Mutating an antibody Fv against an HPt domain

A single histidine stood out among the serines, alanines and leucines of a largely helical site on the HPt domain-containing protein from Rhodovarius crocodyli. That protein was the target, and the binder was an antibody Fv. Nothing was measured at the bench, and every structure and outcome below came from a model that predicts structures.

The target sequence, possibly one domain of the full protein, was: MTRAYEAIDKIRSEVSTDYAGHQPSAVELSRLRSSLHALRGAASHVSDALPLSHCTPELLQAEGTILLAATAEVQAFRRRHPLGRRAA

The starting heavy and light chains were: VH: EVQLQESGPSLVKPSQTLSLTCSVTGVSIKFLLANWIRKFPGNKFEYMGYIFVGDITYYNPSLKSRISFTRDTSKNQFYLKLNSVTTEDTATYYCAIGENKIWGAGTTVTVSS VL: DVVMTQSPVSLPVSLGDQASISCRSSQSVLGNNGNNLLHWFLQKPGQSPKLLIYKASNRNSGVPDRFSGSGSGTDFTFKISRVEAEDLGVYFCFQYAHLPPTFGGGTKLEIK

Here is the predicted structure of the unmutated complex.
């Protein structure tokens, strides 16, 4: 079972590896990294605090929303900066 | 870089509603915890609550039903309303984002007749 | 509510001294994933709080290595190995493992 913060860490690592040294996307990659950092922090809050403090259903549902947002941002970034076989 | 600034009245009369705005620059609040914290005279902090993704809120039970938060992600602002204030609500009010990682400068609110 | 007890309330030091601040919680702040959900902040006069140590023992970006945190569960310690003038102010511990999140009462670090 994978928590959203773990999935976001994997996505961050993959996109950073795939685009290492890719100059045309460097500014947008920096913006994406900042957005993913914020999303990862939000997911970590859900994961770290909820089991100790009686989570609400809304906060548990927010975990899925956060992961979907991270996935969508990365997918949009990859569409704007497609890489060939070496990126895949 | 990232900056937060609280704004609102510095003086409020008892029984009125305190309304504060936190304006954020340098990062979008859309997916961040947006927190309100206050510091009473005597160095006592109280965590008031947060607003989060999907406008999900948490309120400290000490504030019961007197408090409400909203936000406007298009303006990158989030808001506090505290109803029926008394002199015991006199404090410096801070906004903060994330898990209280970055704080605003704070705004001092005095409740006095 | 989880009570966070800091000691001492006031800590007079000479520049260059070591400083040690205790924070004790009335309930464990250890999370399911092994993280202690406890932060240390410094508030200097006229300034907003600054995060120094997150999750009990991790220095925030830009925080000098003379600052450290340790402990687990209910007992936590914050240390400054060599106090400098810029370190003066009030230190707070903060737990977010239990709702509502709560702060310690503060420890004022001041010159003898």
């Amino acid at each position: 079972m994978t928590r959203a913060y773990e999935a976001i860490d994997k996505i961050r690592s993959e996109v950073s590896t795939d685009y290492a040294g890719h100059q045309p996307s460097a500014v947008e990659l920096s913006r994406l990294r900042s957005s993913l950092h914020a999303l990862r922090g939000a997911a970590s809050h859900v994961s770290d605090a909820l089991p100790l403090s009686h989570c609400t259903p809304e906060l548990l549902q927010a975990e899925g929303t956060i992961l979907l947002a991270a996935t969508a941002e990365v997918q949009a970034f990859r569409r704007r900066h497609p890489l060939g076989r070496r990126a895949a | 870089e990232v900056q937060l600034q609280e704004s609102g009245p510095s003086l409020v009369k008892p029984s009125q509603t305190l309304s504060l705005t936190c304006s954020v620059t340098g990062v979008s609040i859309k997916f961040l915890l947006a927190n309100w914290i206050r510091k009473f005279p005597g160095n006592k902090f109280e965590y008031m609550g947060y607003i989060f993704v999907g406008d999900i809120t948490y309120y400290n039970p000490s504030l019961k039903s007197r408090i409400s938060f909203t936000r406007d992600t298009s303006k990158n602002q989030f808001y506090l309303k505290l109803n029926s204030v008394t002199t015991e609500d006199t404090a410096t009010y801070y906004c903060a984002i994330g898990e209280n990682k970055i704080w605003g400068a704070g705004t001092t609110v005095t409740v006095s007749s | 509510d989880v009570v966070m007890t800091q000691s001492p309330v006031s800590l007079p030091v000479s520049l260059g001294d070591q400083a040690s601040i205790s924070c004790r919680s009335s309930q464990s702040v250890l999370g399911n994933n092994g993280n202690n959900l406890l932060h240390w902040f410094l508030q200097k006069p006229g300034q907003s709080p600054k995060l120094l140590i997150y999750k009990a023992s991790n220095r925030n970006s830009g925080v000098p290595d003379r600052f450290s945190g340790s402990g687990s569960g209910t007992d936590f310690t914050f240390k400054i190995s060599r106090v400098e003038a810029e370190d003066l102010g009030v230190y707070f511990c903060f737990q977010y493992a239990h709702l509502p999140p709560t702060f310690g009462g503060g420890t004022k670090l001041e010159i003898k």

Residues were numbered sequentially along each chain, not by an antibody numbering scheme. Each mutant was built on the best design so far, called the reference, and compared with it. The first reference was the starting Fv, which the model could not place on the target with confidence.

Mutant 1. Heavy-chain F31Y in CDR-H1 was combined with light-chain A97L in CDR-L3. Without a reliable starting pose, neither old residue had contacts to assign. For this double mutant, the interface with the target was predicted to be stronger, and it became the reference. Heavy-chain Y31 packed against target S35, L39, A69 and E73 and hydrogen-bonded to E73, while light-chain L97 lay against target D48, A49 and L52. A hydroxyl suits a carboxylate partner and a leucine offers more nonpolar surface than an alanine, so either mutation, or both, may have helped.

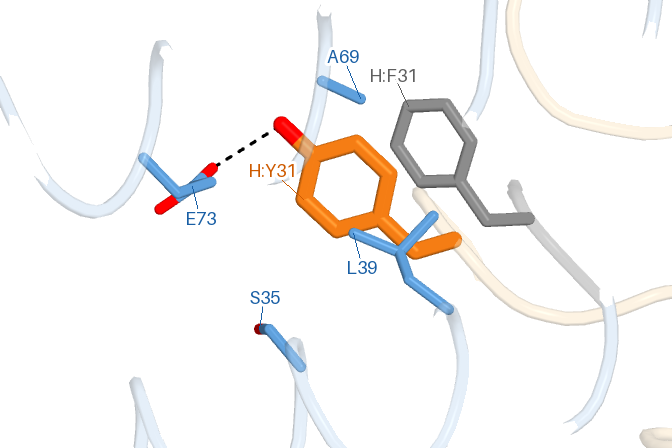
Heavy-chain F31Y is shown near target S35, L39, A69 and E73, with the old side chain in gray, the new one in orange and target residues in blue. The close-ups each come from a single predicted structure, whose polar contacts are dashed; the text follows the consensus of the predictions, so the two can differ.

Mutant 2. Heavy-chain G54L added a side chain in CDR-H2, where the glycine had only grazed target T65. Predicted binding dropped sharply with this mutation, and the reference was kept. The model no longer found a dependable pose. The loop may have needed a backbone shape that glycine adopts easily, or lacked room for a leucine.

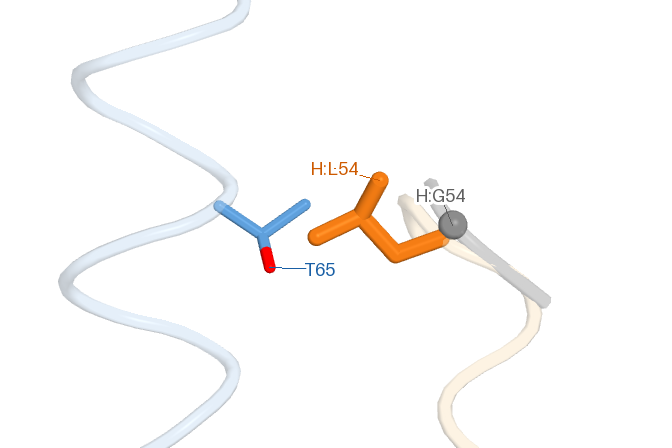
Heavy-chain G54L is laid onto the earlier design's pose beside target T65.

Mutant 3. Light-chain L97W replaced the leucine resting on target D48, A49 and L52. Versus the reference, it was predicted to bind far worse and was discarded. The Fv could not be placed reliably, perhaps because the rigid indole was too large for the surface that leucine had fitted.

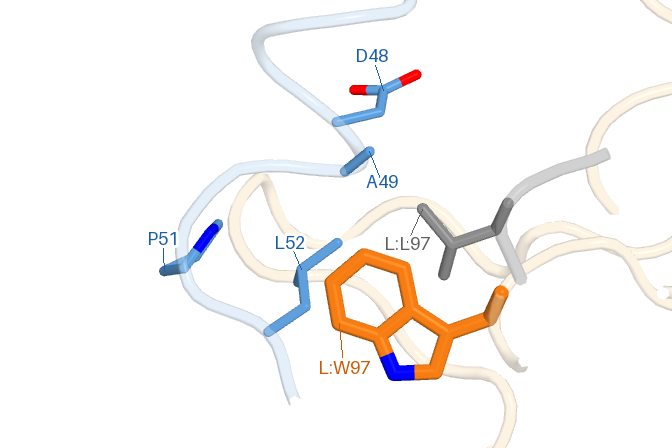
Light-chain L97W is shown with target D48, A49, P51 and L52.

Mutant 4. Light-chain G31E changed a CDR-L1 glycine that lay at the edge of contact with target D48. For this mutant, the modelled interface was much weaker, so the glycine stayed. No convincing pose emerged. Repulsion between the new carboxylate and D48 was a plausible cause, as was the loss of glycine's flexibility.

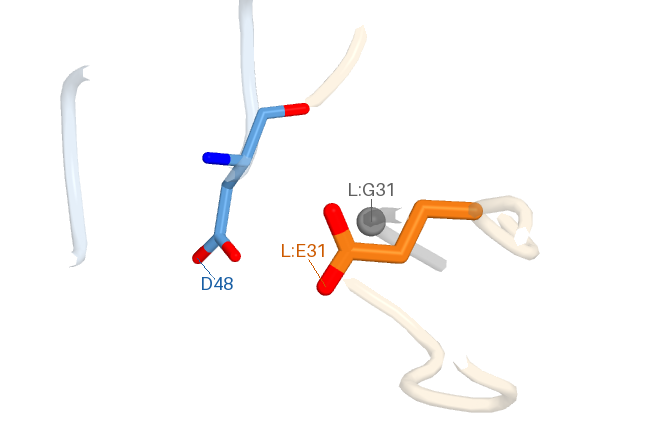
Light-chain G31E is shown beside target D48.

Mutant 5. Heavy-chain I56L in CDR-H2 came with light-chain L97H. The isoleucine had packed against target Q61, A62 and T65, and the leucine against target D48, A49 and L52. Given these mutations, computed binding fell, and neither was kept. The pose became uncertain. A polar ring may have suited A49 and L52 poorly, but the altered branching at heavy-chain 56 could also have contributed.

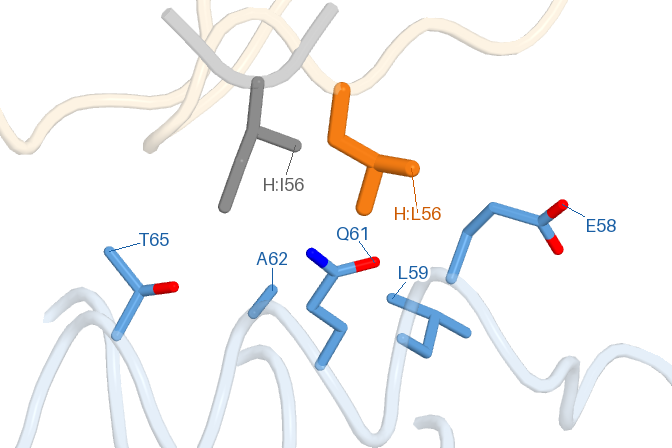
Heavy-chain I56L is shown with target E58, L59, Q61, A62 and T65.

Mutant 6. Heavy-chain V53N in CDR-H2 was paired with light-chain N35H in CDR-L1. The valine had rested on target T65, and the asparagine had packed against target D48 and hydrogen-bonded to it. Versus the reference, the pair was predicted to bind about equally well and was not adopted. Heavy-chain N53 made no consistent contact, whereas light-chain H35 preserved both the packing and the hydrogen bond. Histidine, like asparagine, can donate a hydrogen bond, which probably let it stand in.

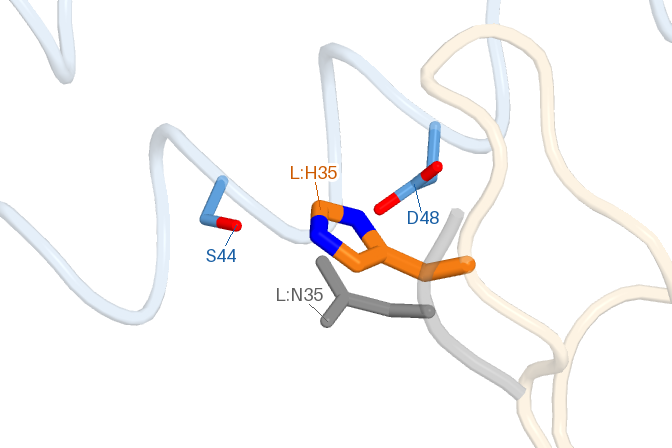
Light-chain N35H is shown near target S44 and D48.

Mutant 7. Heavy-chain V53I added one carbon to the valine that touched target T65. For this mutant, the interface was predicted to bind better, making it the new reference. The isoleucine reached target I66 as well as T65. Elsewhere, light-chain H98 gained contact with target L52, and heavy-chain I56 lost contact with T65. The longer nonpolar reach may have supplied packing that neither valine nor asparagine offered.

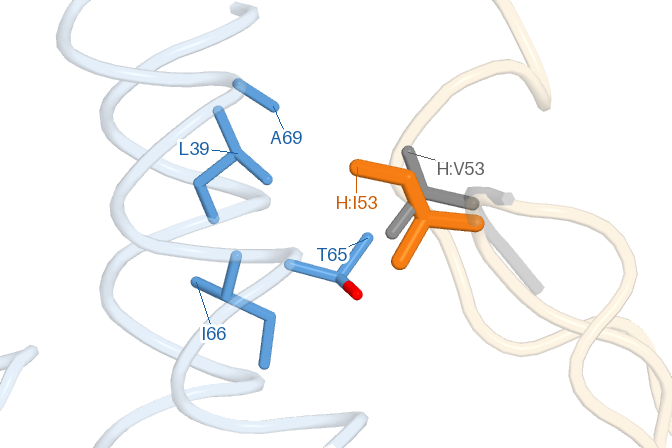
Heavy-chain V53I is shown with target L39, T65, I66 and A69.

Mutant 8. Heavy-chain Y31F was joined by heavy-chain K101W in CDR-H3. The tyrosine had packed on target S35, L39, A69 and E73 and hydrogen-bonded to E73, while the lysine had no regular partner on the target. Predicted binding dropped steeply, and both mutations were set aside. The model lost confidence in the pose. Phenylalanine lacks the hydroxyl that bonded to E73, but the bulky tryptophan might equally have disturbed CDR-H3.

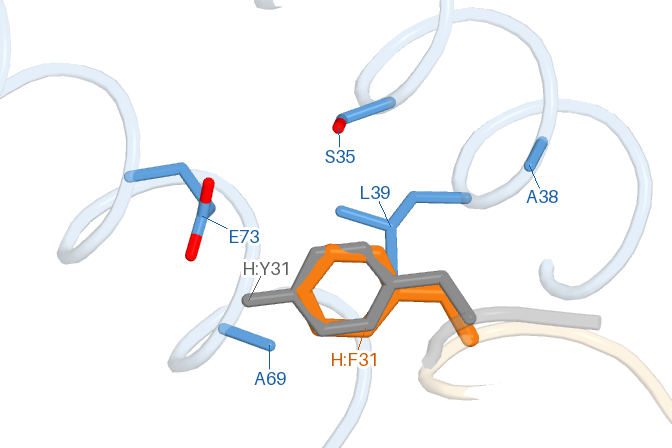
Heavy-chain Y31F is shown with target S35, A38, L39, A69 and E73.

Mutant 9. Light-chain K55R exchanged one positive residue for another in CDR-L2, where the lysine had just brushed target S44. Versus the reference, it was expected to bind about as well, and the lysine was retained. The arginine formed no lasting contact, suggesting that this position was peripheral.

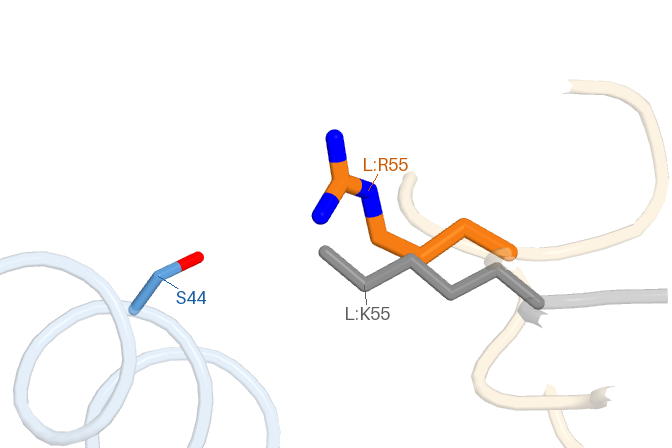
Light-chain K55R is shown near target S44.

Mutant 10. Heavy-chain Y31I was combined with heavy-chain E99R in CDR-H3. The tyrosine had its packing on target S35, L39, A69 and E73 and its hydrogen bond to E73, and the glutamate had leaned on target H45. For this mutant, the computed interface was far weaker, leaving the reference unchanged. No trustworthy pose was found. Isoleucine offered neither ring nor hydroxyl, and arginine reversed the charge beside H45, so either could have been responsible.

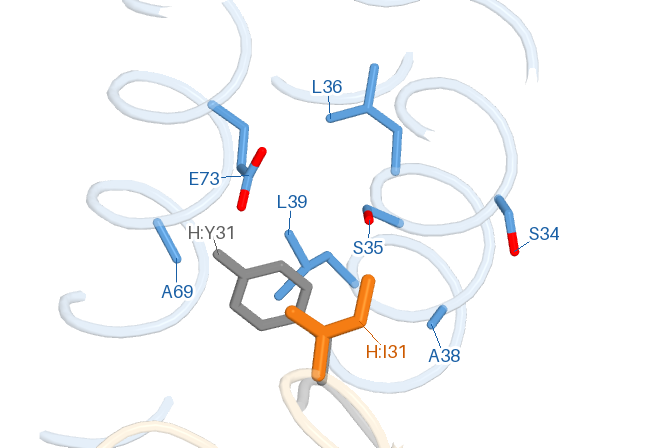
Heavy-chain Y31I is laid onto the earlier design's pose near target S35, L39, A69 and E73.

Mutant 11. Heavy-chain L33H in CDR-H1 came with light-chain L97I. The heavy-chain leucine had made only glancing contact with target H45, and the light-chain leucine now packed on target A49 and L52. Modelled binding stayed roughly level, and the reference stood. Heavy-chain H33 merely skimmed target A42, while light-chain I97 kept both of leucine's partners, as might be expected of an isomer. Heavy-chain E99 and light-chain Y96 lost their packing and backbone hydrogen bond, respectively, with target H45, at no evident net cost.

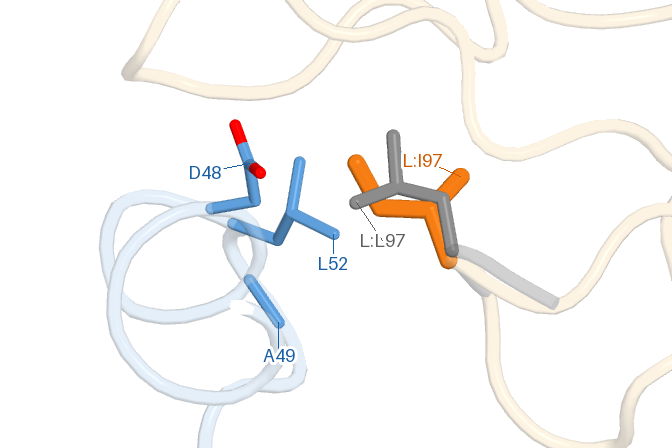
Light-chain L97I is shown with target D48, A49 and L52.

Mutant 12. Heavy-chain L33Y altered the same leucine at the fringe of target H45. Versus the reference, it was predicted to bind better, and it took over as the reference. The tyrosine packed against target A42 and H45 and hydrogen-bonded to H45, although light-chain H98 lost its contact with target L52. A long aromatic side chain with a polar tip seemed to span a gap that the shorter leucine and histidine had left open.

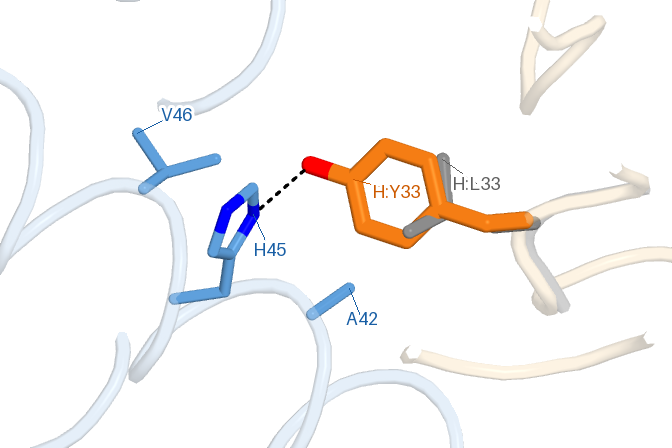
Heavy-chain L33Y is shown with target A42, H45 and V46.

Mutant 13. Heavy-chain A34G removed a methyl group from a CDR-H1 residue with no sustained target contact. For this mutant, the interface was predicted to bind much as before, and the reference was kept. The glycine made no steady contact either, which fitted the neutral result.

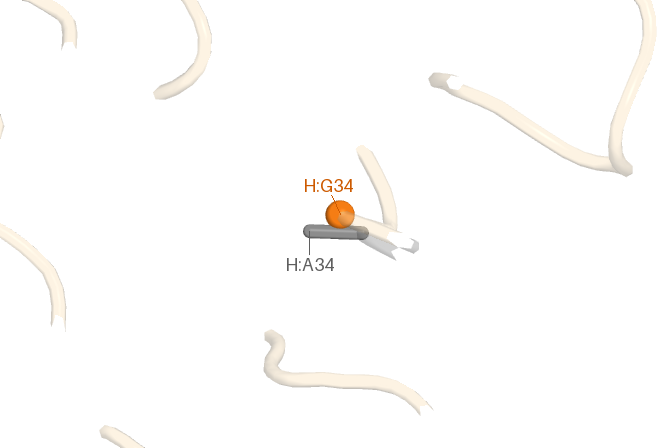
Heavy-chain A34G is shown with no target residue close enough to draw.

Mutant 14. Heavy-chain F52I in CDR-H2 was paired with light-chain L97I. The phenylalanine had packed on target A42 and I66, and the leucine by this stage on target A49. Given these mutations, predicted binding fell a long way, and neither was carried forward. Heavy-chain I52 only grazed target A62, light-chain I97 still touched A49, and light-chain N33 gained a hydrogen bond to target Y5. Since L97I had been tolerated in mutant 11, loss of the ring bridging A42 and I66 was the likelier cause, though F52I was never tested alone.

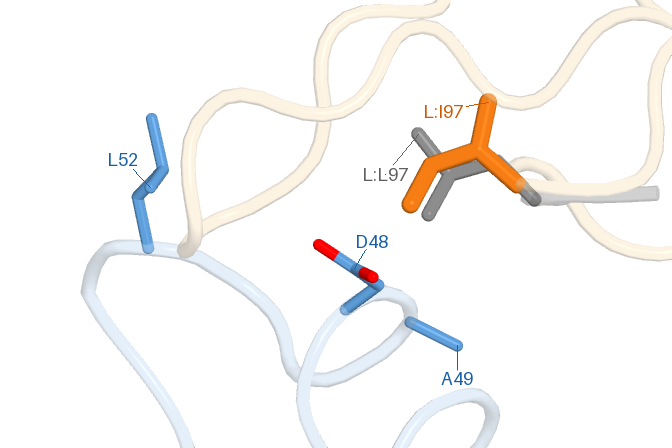
Light-chain L97I is shown beside target D48, A49 and L52.

Mutant 15. Heavy-chain A34G was combined with light-chain P101D in CDR-L3. Neither old residue had touched the target consistently. Versus the reference, the pair was predicted to bind better, and both mutations entered the new reference. Neither new residue made a steady contact, but heavy-chain E99 gained packing on target G41. Because A34G alone had been neutral, the gain pointed to P101D, by itself or together with the glycine. The contacts did not really explain it, though removing a proline may have let the loops resettle.

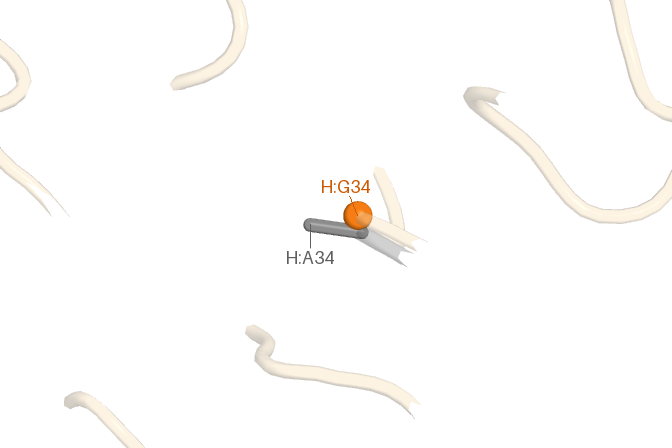
Heavy-chain A34G is shown, again with no target residue within drawing range.

Mutant 16. Light-chain N35F replaced the asparagine that packed against target D48 and hydrogen-bonded to it. For this mutant, the modelled interface was much weaker, so the asparagine remained. The phenylalanine scarcely reached D48 and made no hydrogen bond. Histidine had been tolerated here in mutant 6, so the missing donor was a likelier problem than the presence of a ring.

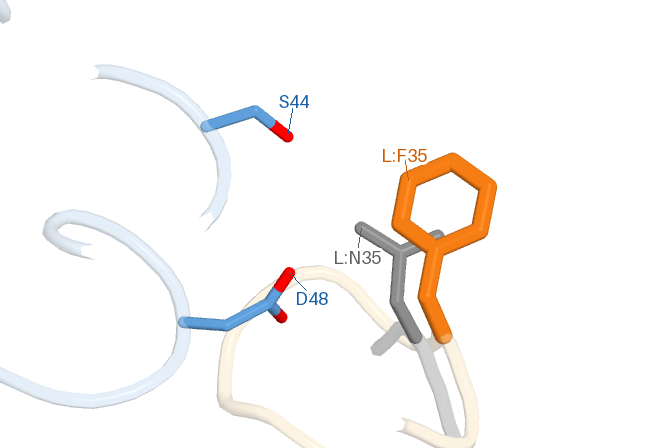
Light-chain N35F is shown near target S44 and D48.

Mutant 17. Heavy-chain Y33L restored the original leucine in place of the tyrosine that packed on target A42 and H45 and hydrogen-bonded to H45. Predicted binding dropped, and the tyrosine was kept. The leucine again made only slight contact with H45, and heavy-chain E99 lost its packing on target G41. This mirrored mutant 12 and supported the idea that tyrosine's reach and hydroxyl were useful here.

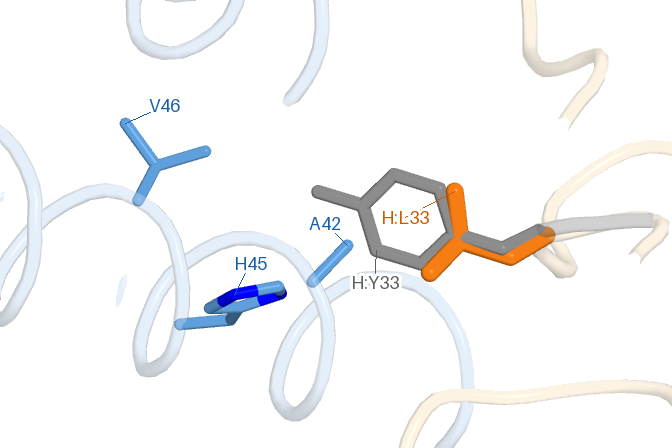
Heavy-chain Y33L is shown with target A42, H45 and V46.

The best design overall was mutant 15, carrying heavy-chain F31Y, L33Y, A34G and V53I and light-chain A97L and P101D. It was predicted to bind far better than the starting Fv, although confidence in its interface was only moderate.

Its sequences were: VH: EVQLQESGPSLVKPSQTLSLTCSVTGVSIKYLYGNWIRKFPGNKFEYMGYIFIGDITYYNPSLKSRISFTRDTSKNQFYLKLNSVTTEDTATYYCAIGENKIWGAGTTVTVSS VL: DVVMTQSPVSLPVSLGDQASISCRSSQSVLGNNGNNLLHWFLQKPGQSPKLLIYKASNRNSGVPDRFSGSGSGTDFTFKISRVEAEDLGVYFCFQYLHLPDTFGGGTKLEIK

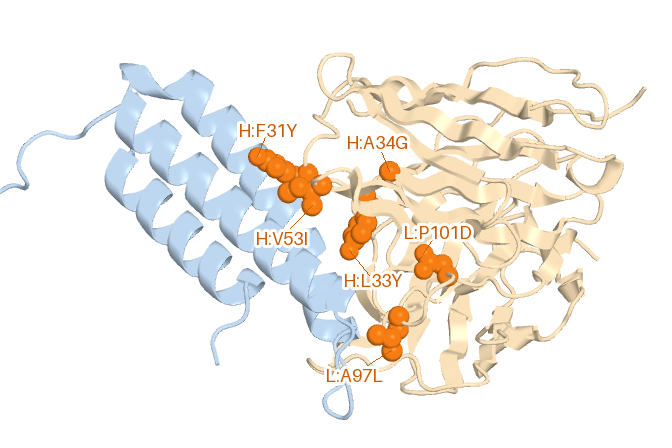
The whole final complex is shown with the target in pale blue, the binder in pale orange and the side chains that differ from the start as orange spheres.

Against this target, the predictions favored aromatic and nonpolar heavy-chain residues over the helical surface, with hydroxyls where polar partners lay within reach. Heavy-chain Y31 covered target S35, L39 and A69 and hydrogen-bonded to E73, which also formed a salt bridge with heavy-chain K30. Tyrosine at heavy-chain 33, packed on target A42 and bonded to H45, had the most direct support, and heavy-chain E99 and light-chain Y96 also met H45. Heavy-chain L32 rested on target A38, F52 on target A42 and I66, and I53 on target T65.

Around target D48, the predictions favored neutral hydrogen-bonding residues. Light-chain N32 and N33 bonded to it through backbone-mediated interactions, and light-chain 35 did well with a donor, either asparagine or histidine. Light-chain L37 packed against D48 too, and light-chain 97 suited a medium aliphatic side chain beside target A49. Aspartate at light-chain 101 was favored alongside heavy-chain G34, for unclear reasons.

The predictions argued against leucine in place of heavy-chain G54, glutamate in place of light-chain G31, tryptophan at light-chain 97 and phenylalanine at light-chain 35. Less certainly, because the evidence came from double mutants, they also disfavored giving up heavy-chain Y31 or F52.